Q: A phenylalanine sits on a strand of the target, a tail assembly chaperone from Azospirillum, and an 88-residue minibinder is modelled against it. How do the two fit together?

The target sequence is MSKAAFILDDSLTVDAPVLIQVPTSTRTTGSAPKQSFVTRTAFVTFRIPMEEELDDVLEEVARHNEKLNRQISDVETEREEAADDEARIALDRKLAELRKTARLGQVEQLKAFIVGLPAGHGFAEKDGTPCEYSPELIERLCQFRAVRNALWAAFRLVINGDPKKGN

The starting binder is SEKEEVKKEMKKFLMFILLAIYYRDNNEETKKTIEKMAKELEKKLKKFVSKEELKELKKKVEKYQKTGKKSDLIELYLYMEDLVNKMQ

This is the structural model for those sequences.
């Protein structure tokens, strides 16, 4: 029974590394200070989408990003031409809302594909107890930009099939 | 430097473990390779980490070798990562 080369199972999952880049103390090397980073790794369980779903997701992401990028660019141009401070402030609010929409889109995609946390996953509450998985936990984690970026990179690795190439 | 070369080898070990976790290649061949790489690294690490840290590394390797559990492999990964980060 367990000798098959591949089992046709539309509920396949992987435990993907989440490589969080955490800044460390600035060090001076040579004539200029440099910001150093360390990697702190956690693990999340992603479901593996089948090819048809993956095609739909990639098309949706591309279309959504193109639309948002156009909207942001248009507002930035209008902001450069703003006649007074009141107009400029209104356009800054619009830019903030467009950028928030982009972040929320990432969070919703992550919630759709993350289905759990493996034992020993590395996320902990302030008191050190391991976090329990929930979609709301993903929202909490994504409030930290470094963690959101790492989760998004892990998602891209899963959909490309190669954790070594973190494009 | 000798320290940087050892860190490079530690990172190769981390990558091997990470791929085993990701591709679910947690089998006897993987356990044997991890044991071999760990023993070679332990010899080189004597100069750079405390005796207590080296003992804990050996303990985590042995626990994974005994249980074969993915959670023990993840724990080994995270401990070795912490050692690399201390050697910065």
């Amino acid at each position: 029974m367990s000798k098959a080369a591949f089992i046709l199972d539309d509920s396949l999952t992987v435990d993907a590394p989440v490589l969080i880049q955490v800044p460390t103390s600035t060090r001076t090397t040579g004539s200029a200070p440099k910001q150093s980073f360390v990697t702190r790794t956690a693990f999340v369980t992603f479901r593996i989408p089948m090819e048809e779903e993956l095609d739909d997701v990639l098309e949706e992401v591309a279309r959504h990003n193109e639309k948002l990028n156009r909207q942001i660019s248009d507002v930035e141009t209008e902001r450069e031409e703003a006649a007074d401070d009141e107009a400029r402030i209104a356009l800054d609010r619009k830019l903030a809302e467009l950028r928030k929409t982009a972040r929320l889109g990432q969070v919703e995609q992550l919630k759709a594909f993350i289905v759990g946390l493996p034992a020993g996953h590395g996320f902990a509450e302030k008191d050190g107890t391991p976090c329990e998985y929930s979609p709301e936990l993903i929202e909490r984690l994504c409030q930290f930009r470094a963690v959101r970026n790492a989760l998004w990179a892990a998602f891209r690795l899963v959909i490309n099939g190669d954790p070594k190439k973190g494009n | 430097s000798e320290k940087e070369e050892v860190k490079k080898e530690m990172k190769k070990f981390l990558m091997f473990i990470l791929l085993a976790i990701y591709y679910r290649d947690n089998n006897e061949e993987t356990k044997k390779t991890i044991e071999k790489m760990a023993k070679e690294l332990e010899k080189k690490l004597k100069k750079f980490v405390s005796k207590e840290e080296l003992k804990e590394l050996k303990k985590k390797v042995e626990k994974y070798q005994k249980t074969g559990k993915k959670s023990d492999l993840i724990e080994l990964y995270l401990y070795m990562e912490d050692l690399v980060n201390k050697m910065q």

A: That residue is the target's Phe43, and the binder's Ile21, Ile74 and Tyr77 gather around it. Binder helix 1 and the loop after it lie along the target strand from Thr13 to Pro17, while helix 4 follows the strand from Val38 to Phe43. All the structures here are predicted, and every verdict on binding is computed from them rather than measured.

Q: What does L18Q do?

A: The binder's Leu18, in helix 1, rests against the target's Pro17. With glutamine there, predicted binding is greatly improved, and this mutant becomes the working design. Gln18 still meets Pro17, while the binder's Leu78 eases away from the target's Thr41. The contacts do not explain the gain, though an amide may suit a partly exposed spot better than a hydrocarbon.

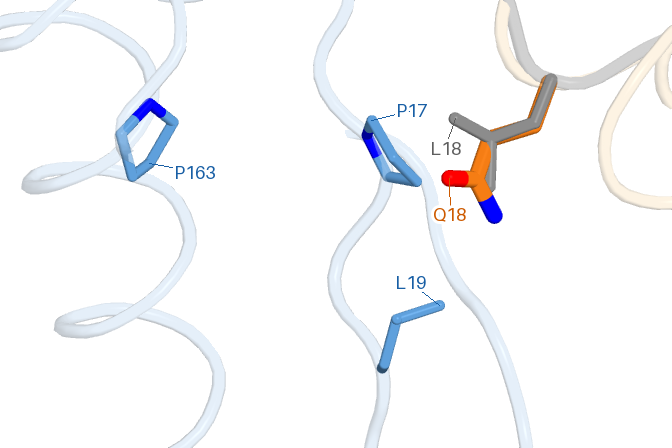
L18Q beside Pro17, Leu19 and Pro163, with the old side chain gray, the new one orange and these target residues blue. The close-ups each come from a single predicted structure, whose polar contacts are dashed; the description keeps to bonds found in a majority of the models.

Q: How about I21L?

A: Ile21 lies against the target's Phe43. The calculation strongly disfavors the swap, so isoleucine stays. No reliable bound arrangement emerges, leaving no new contacts to inspect. Leucine is the same size but branches farther from the backbone, which suggests that shape matters beside this ring.

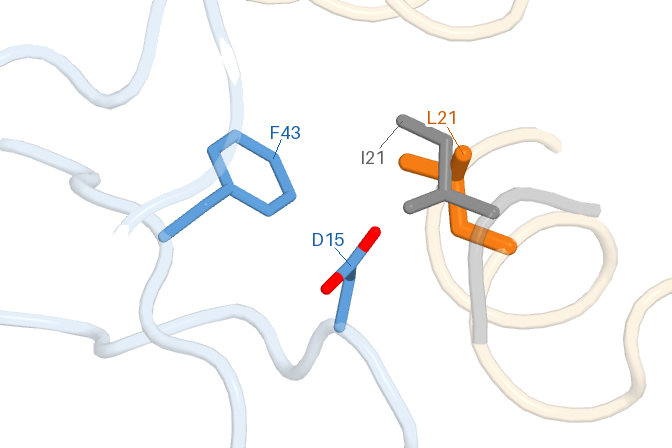
I21L with the target's Asp15 and Phe43.

Q: In helix 4, what follows from E81Q?

A: Glu81 leans on the target's Arg40 and Thr41, and hydrogen bonds to both the backbone and side chain of Thr41. Predicted binding is sharply reduced, and the mutant cannot be placed on the target with confidence. Glutamine removes the charge and turns an acceptor oxygen into a donor group, so a carboxylate is probably what suits Thr41 and the positive Arg40.

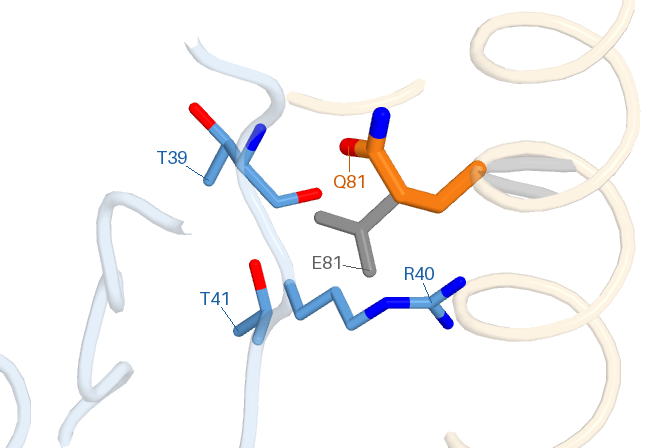
E81Q laid onto the earlier design's pose, near the target's Thr39, Arg40 and Thr41.

Q: What happens with I21Y+Y22F?

A: Ile21 touches the target's Phe43, and Tyr22 covers its Val14 and Ala16. This pair is heavily disfavored by the calculation and gives no trustworthy pose. A tyrosine at 21 may crowd Phe43, and position 22 may miss its hydroxyl, but this mutant cannot separate those effects.

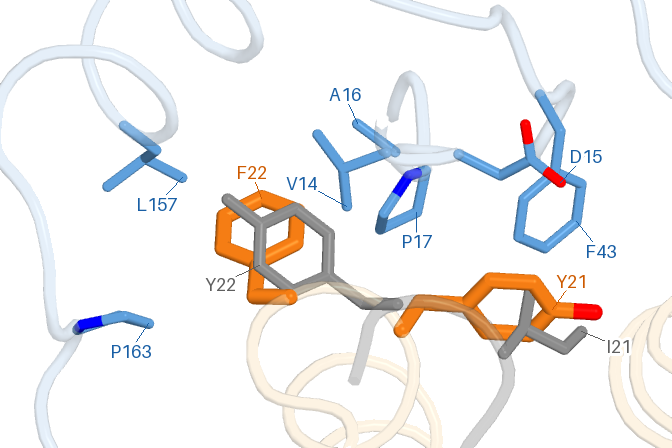
I21Y+Y22F among target residues including Val14, Ala16 and Phe43.

Q: And L78V+N85F?

A: Leu78 only grazes the target's Thr41, Phe43, Gly120 and Gly122. Asn85 sits against its Val38 and hydrogen bonds to the backbone of Thr39. Predicted binding is greatly reduced, and the binder's placement becomes uncertain. A phenyl ring cannot supply that hydrogen bond, and valine is less comfortable in a helix than leucine, so either mutation could contribute.

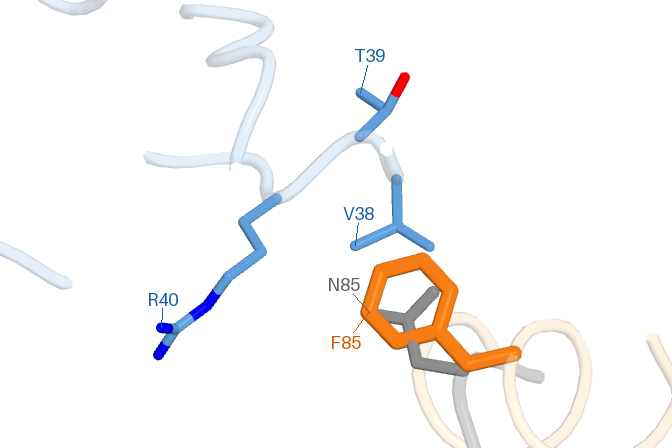
N85F beside the target's Val38, Thr39 and Arg40.

Q: Where does Q18F+R24G lead?

A: Gln18 contacts the target's Pro17, while Arg24, in the binder's loop, hydrogen bonds to the backbone and side chain of the target's Thr13. The calculation disfavors the pair by a wide margin, with no dependable complex to examine. Glycine removes the arginine side chain and loosens the loop, and phenylalanine puts hydrophobic bulk at 18. Both are plausible costs.

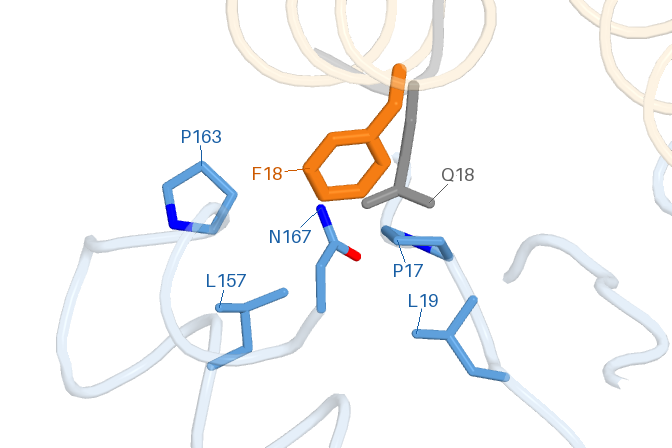
Q18F with target residues including Pro17, Leu19 and Pro163.

Q: What about N85S alone?

A: Asn85 meets the target's Val38 and bonds to the Thr39 backbone. Serine leaves predicted binding much reduced. It merely brushes Val38 and the hydrogen bond is gone, although the binder's Met15 and Leu78 pick up contacts with the target's Lys164 and Thr41, respectively. Polarity alone seems insufficient, probably because serine is too short to reach the strand.

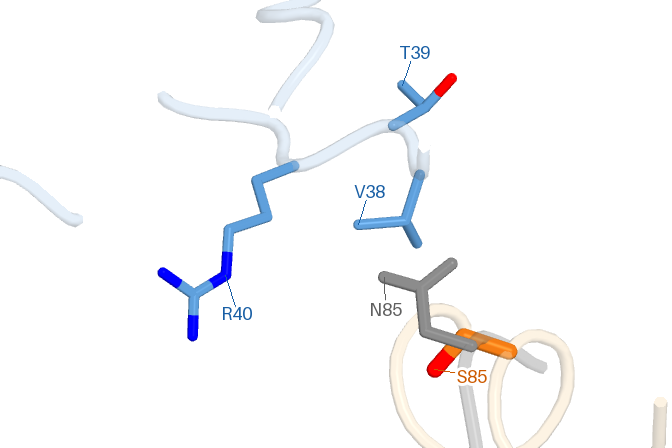
N85S facing the target's Val38, Thr39 and Arg40.

Q: How does L78S+N85M fare?

A: Leu78 skims the target around Thr41 and Phe43, and Asn85 links to Val38 and Thr39. This mutant is strongly disfavored by the calculation. Ser78 has no stable partner, and Met85 lies against the target's Val38 and Arg40 without bonding to Thr39. Nonpolar contact apparently does not replace the hydrogen bond, though losing Leu78 may also matter.

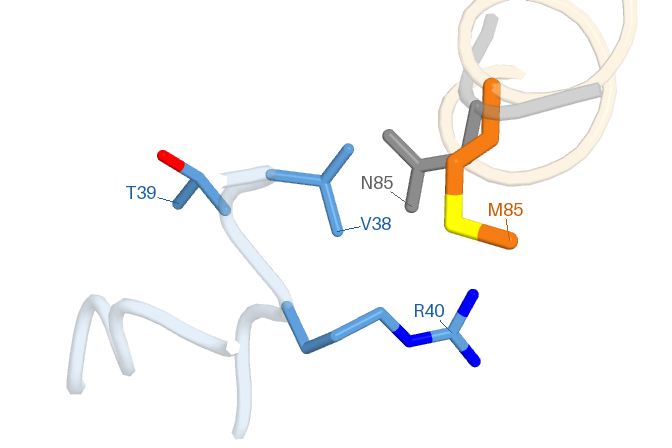
N85M alongside the target's Val38, Thr39 and Arg40.

Q: What is the effect of E81W?

A: Glu81 bonds to the target's Thr41 and touches Arg40. Predicted binding is reduced, so the working design still carries only L18Q. The binder adopts a different pose, with Trp81 against the target's Ala62, Arg63 and Glu66. Like glutamine, tryptophan lacks the carboxylate, and its new contacts presumably do not make up for the original arrangement.

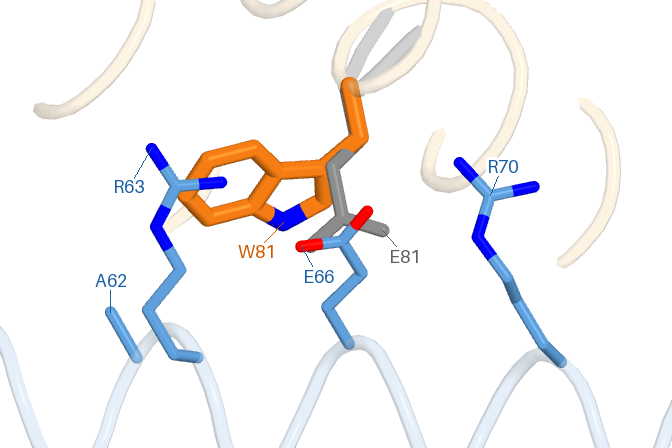
E81W near the target's Ala62, Arg63, Glu66 and Arg70, with the old binder laid onto the mutant's pose.

Q: What comes of K70T+Y77H?

A: Lys70 forms a salt bridge with the target's Asp15, and Tyr77 rests on its Thr41 and Phe43. The calculation favors this mutant, and both mutations join the working design. Thr70 hardly reaches Asp15, His77 keeps the tyrosine's partners, and the binder's Arg24 gains contact with the target's Val14. The Lys70 salt bridge thus looks dispensable. A smaller ring may fit better at 77, but neither mutation can be credited alone.

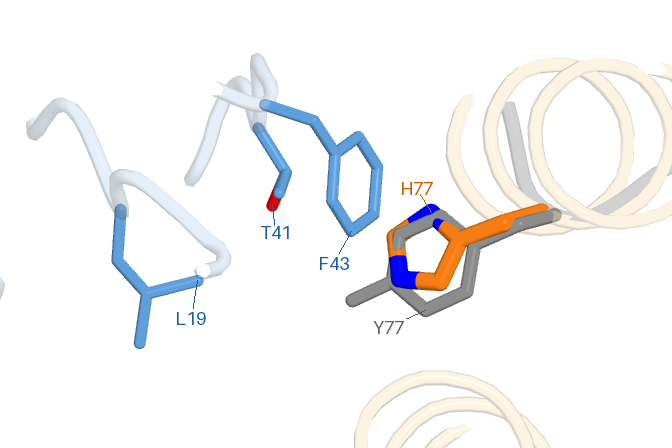
Y77H with the target's Leu19, Thr41 and Phe43.

Q: What does Y22F do by itself?

A: In the working design, Tyr22 nestles among the target's Val14, Ala16, Val158 and Pro163. Without its hydroxyl, predicted binding is reduced. Phe22 keeps Ala16 and Val158 and adds Leu157, but leaves Val14 and Pro163. The binder's Ile21 now touches the target's Asp15, while Arg24 loses Val14. The hydroxyl may help hold the ring in a position that also suits its neighbors.

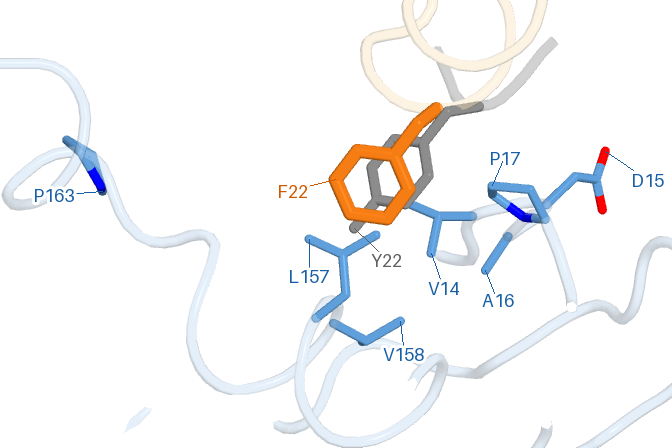
Y22F amid target residues including Val14, Ala16, Leu157, Val158 and Pro163.

Q: And Q18E+H77Y?

A: Gln18 sits on the target's Pro17, and His77 on its Thr41 and Phe43. Here predicted binding is reduced by a large amount. Glu18 and Tyr77 keep those same partners, so the contacts offer no explanation. A charge beside the nonpolar proline may be costly, and restoring tyrosine may undo some of the earlier gain.

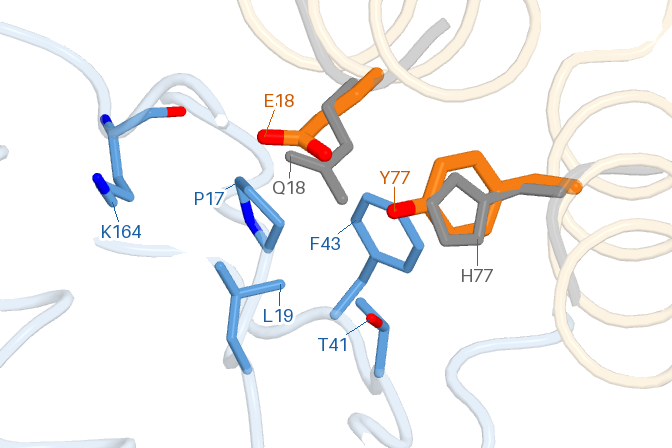
Q18E+H77Y with target residues including Pro17, Thr41 and Phe43.

Q: How does the design respond to K12G?

A: Lys12, in helix 1, has no lasting contact with the target. Predicted binding is essentially unchanged, and the mutation is not carried forward. Gly12 has no steady partner either, as expected for a position outside the interface.

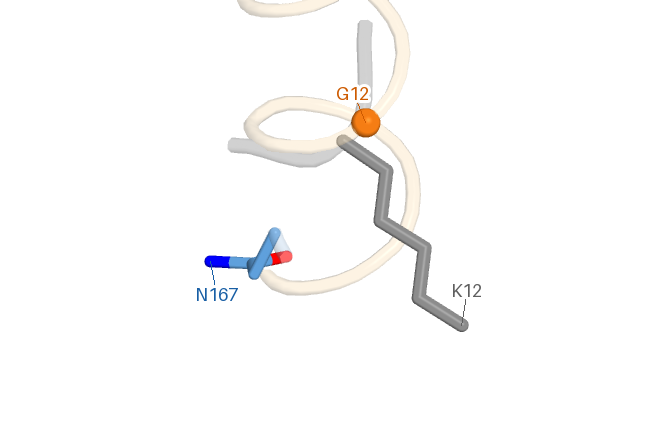
K12G with the target's Asn167.

Q: What happens with Y22L+L78S?

A: Tyr22 touches the target's Val14, Ala16, Val158 and Pro163, while Leu78 makes only glancing contacts around Thr41 and Phe43. The combination is strongly disfavored by the calculation. Leu22 no longer reaches Val158, and Ser78 holds on to nothing in the target. The binder's Leu19 loses the target's Lys164, and Arg24 loses both Val14 and a salt bridge to Asp15, which Ile21 now touches. The smaller residue at 22 may unsettle this region, but L78S could share the blame.

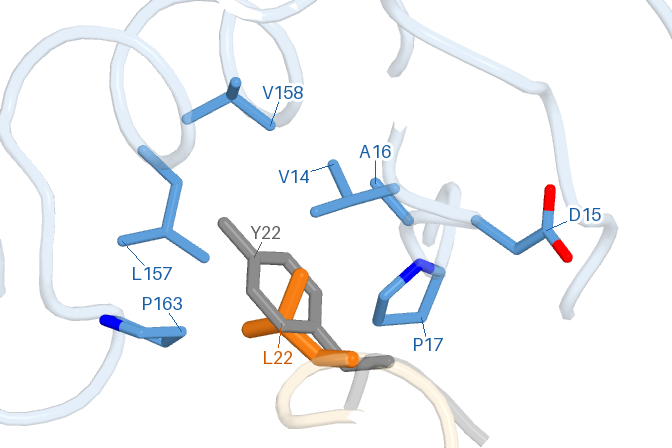
Y22L among target residues including Val14, Ala16, Val158 and Pro163.

Q: What about I17M+L19K?

A: The binder's Ile17 has no steady target partner, and its Leu19 lies against the target's Pro163 and Lys164. Predicted binding is improved, and the working design takes both mutations. Neither Met17 nor Lys19 keeps a stable contact with the target, but Gln18 now reaches Phe43. The benefit may be indirect, perhaps from a subtle reseating of helix 1, and it cannot be assigned to one mutation.

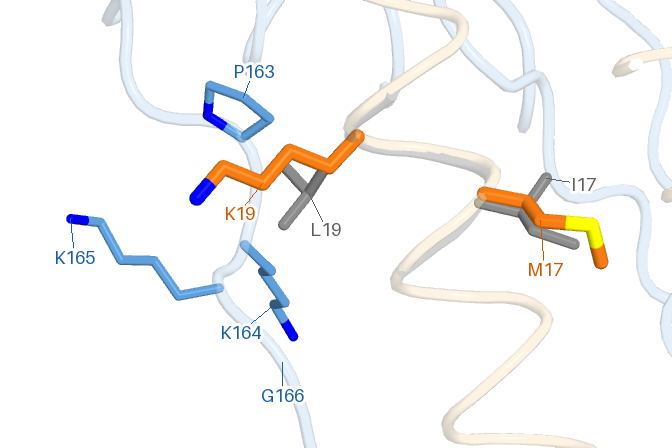
I17M+L19K with the target's Pro163, Lys164, Lys165 and Gly166.

Q: What does R24E do?

A: Arg24 hydrogen bonds to the target's Thr13, leans on Val14 and pairs with Asp15. The charge reversal is disfavored by the calculation, so arginine stays. Glu24 loses those interactions and puts a negative charge near Asp15, which probably repels it.

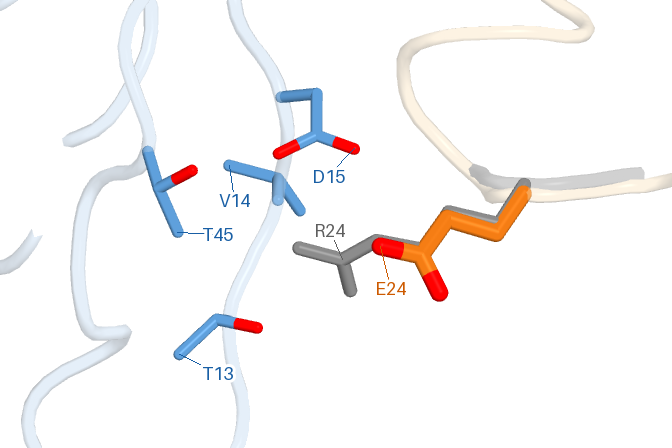
R24E beside the target's Thr13, Val14, Asp15 and Thr45.

Q: Which design comes out best overall?

A: It is L18Q+K70T+Y77H+I17M+L19K, with a confidently modelled interface and predicted binding greatly improved over the start.

Its sequence is SEKEEVKKEMKKFLMFMQKAIYYRDNNEETKKTIEKMAKELEKKLKKFVSKEELKELKKKVEKYQKTGKTSDLIELHLYMEDLVNKMQ

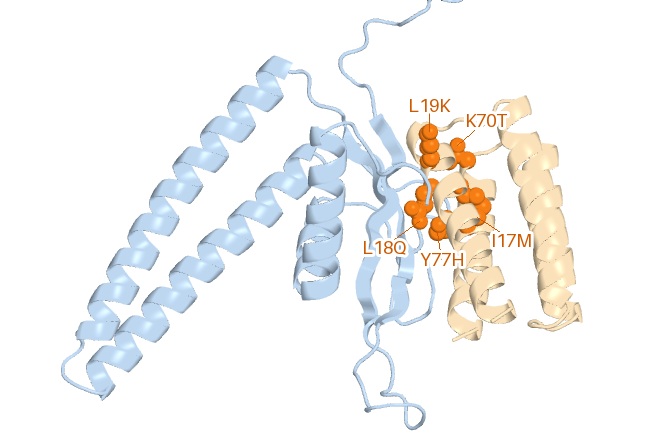
The whole final complex, with the target pale blue, the binder pale orange and the side chains that differ from the start as orange spheres.

Q: So what does this target want from a binder?

A: The predictions favor close packing around the target's Phe43, flanked by polar side chains that bond to its strands. Against the ring they prefer isoleucine at binder position 21, accompanied by Ile74, which is untested, and His77, whose benefit appears together with Thr70. At 18 they favor neutral glutamine beside the target's Pro17, and at 22 a tyrosine spanning Val14, Ala16, Val158 and Pro163.

The favored polar anchors are Arg24 for the target's Thr13 and Asp15, Glu81 for Thr41, and Asn85 for the Thr39 backbone. The calculations argue against a negative charge at 24, losing the carboxylate at 81 or shortening the side chain at 85. Even near matches such as I21L, Y22F and E81Q reduce predicted binding, so chemical similarity is a poor guide at these positions.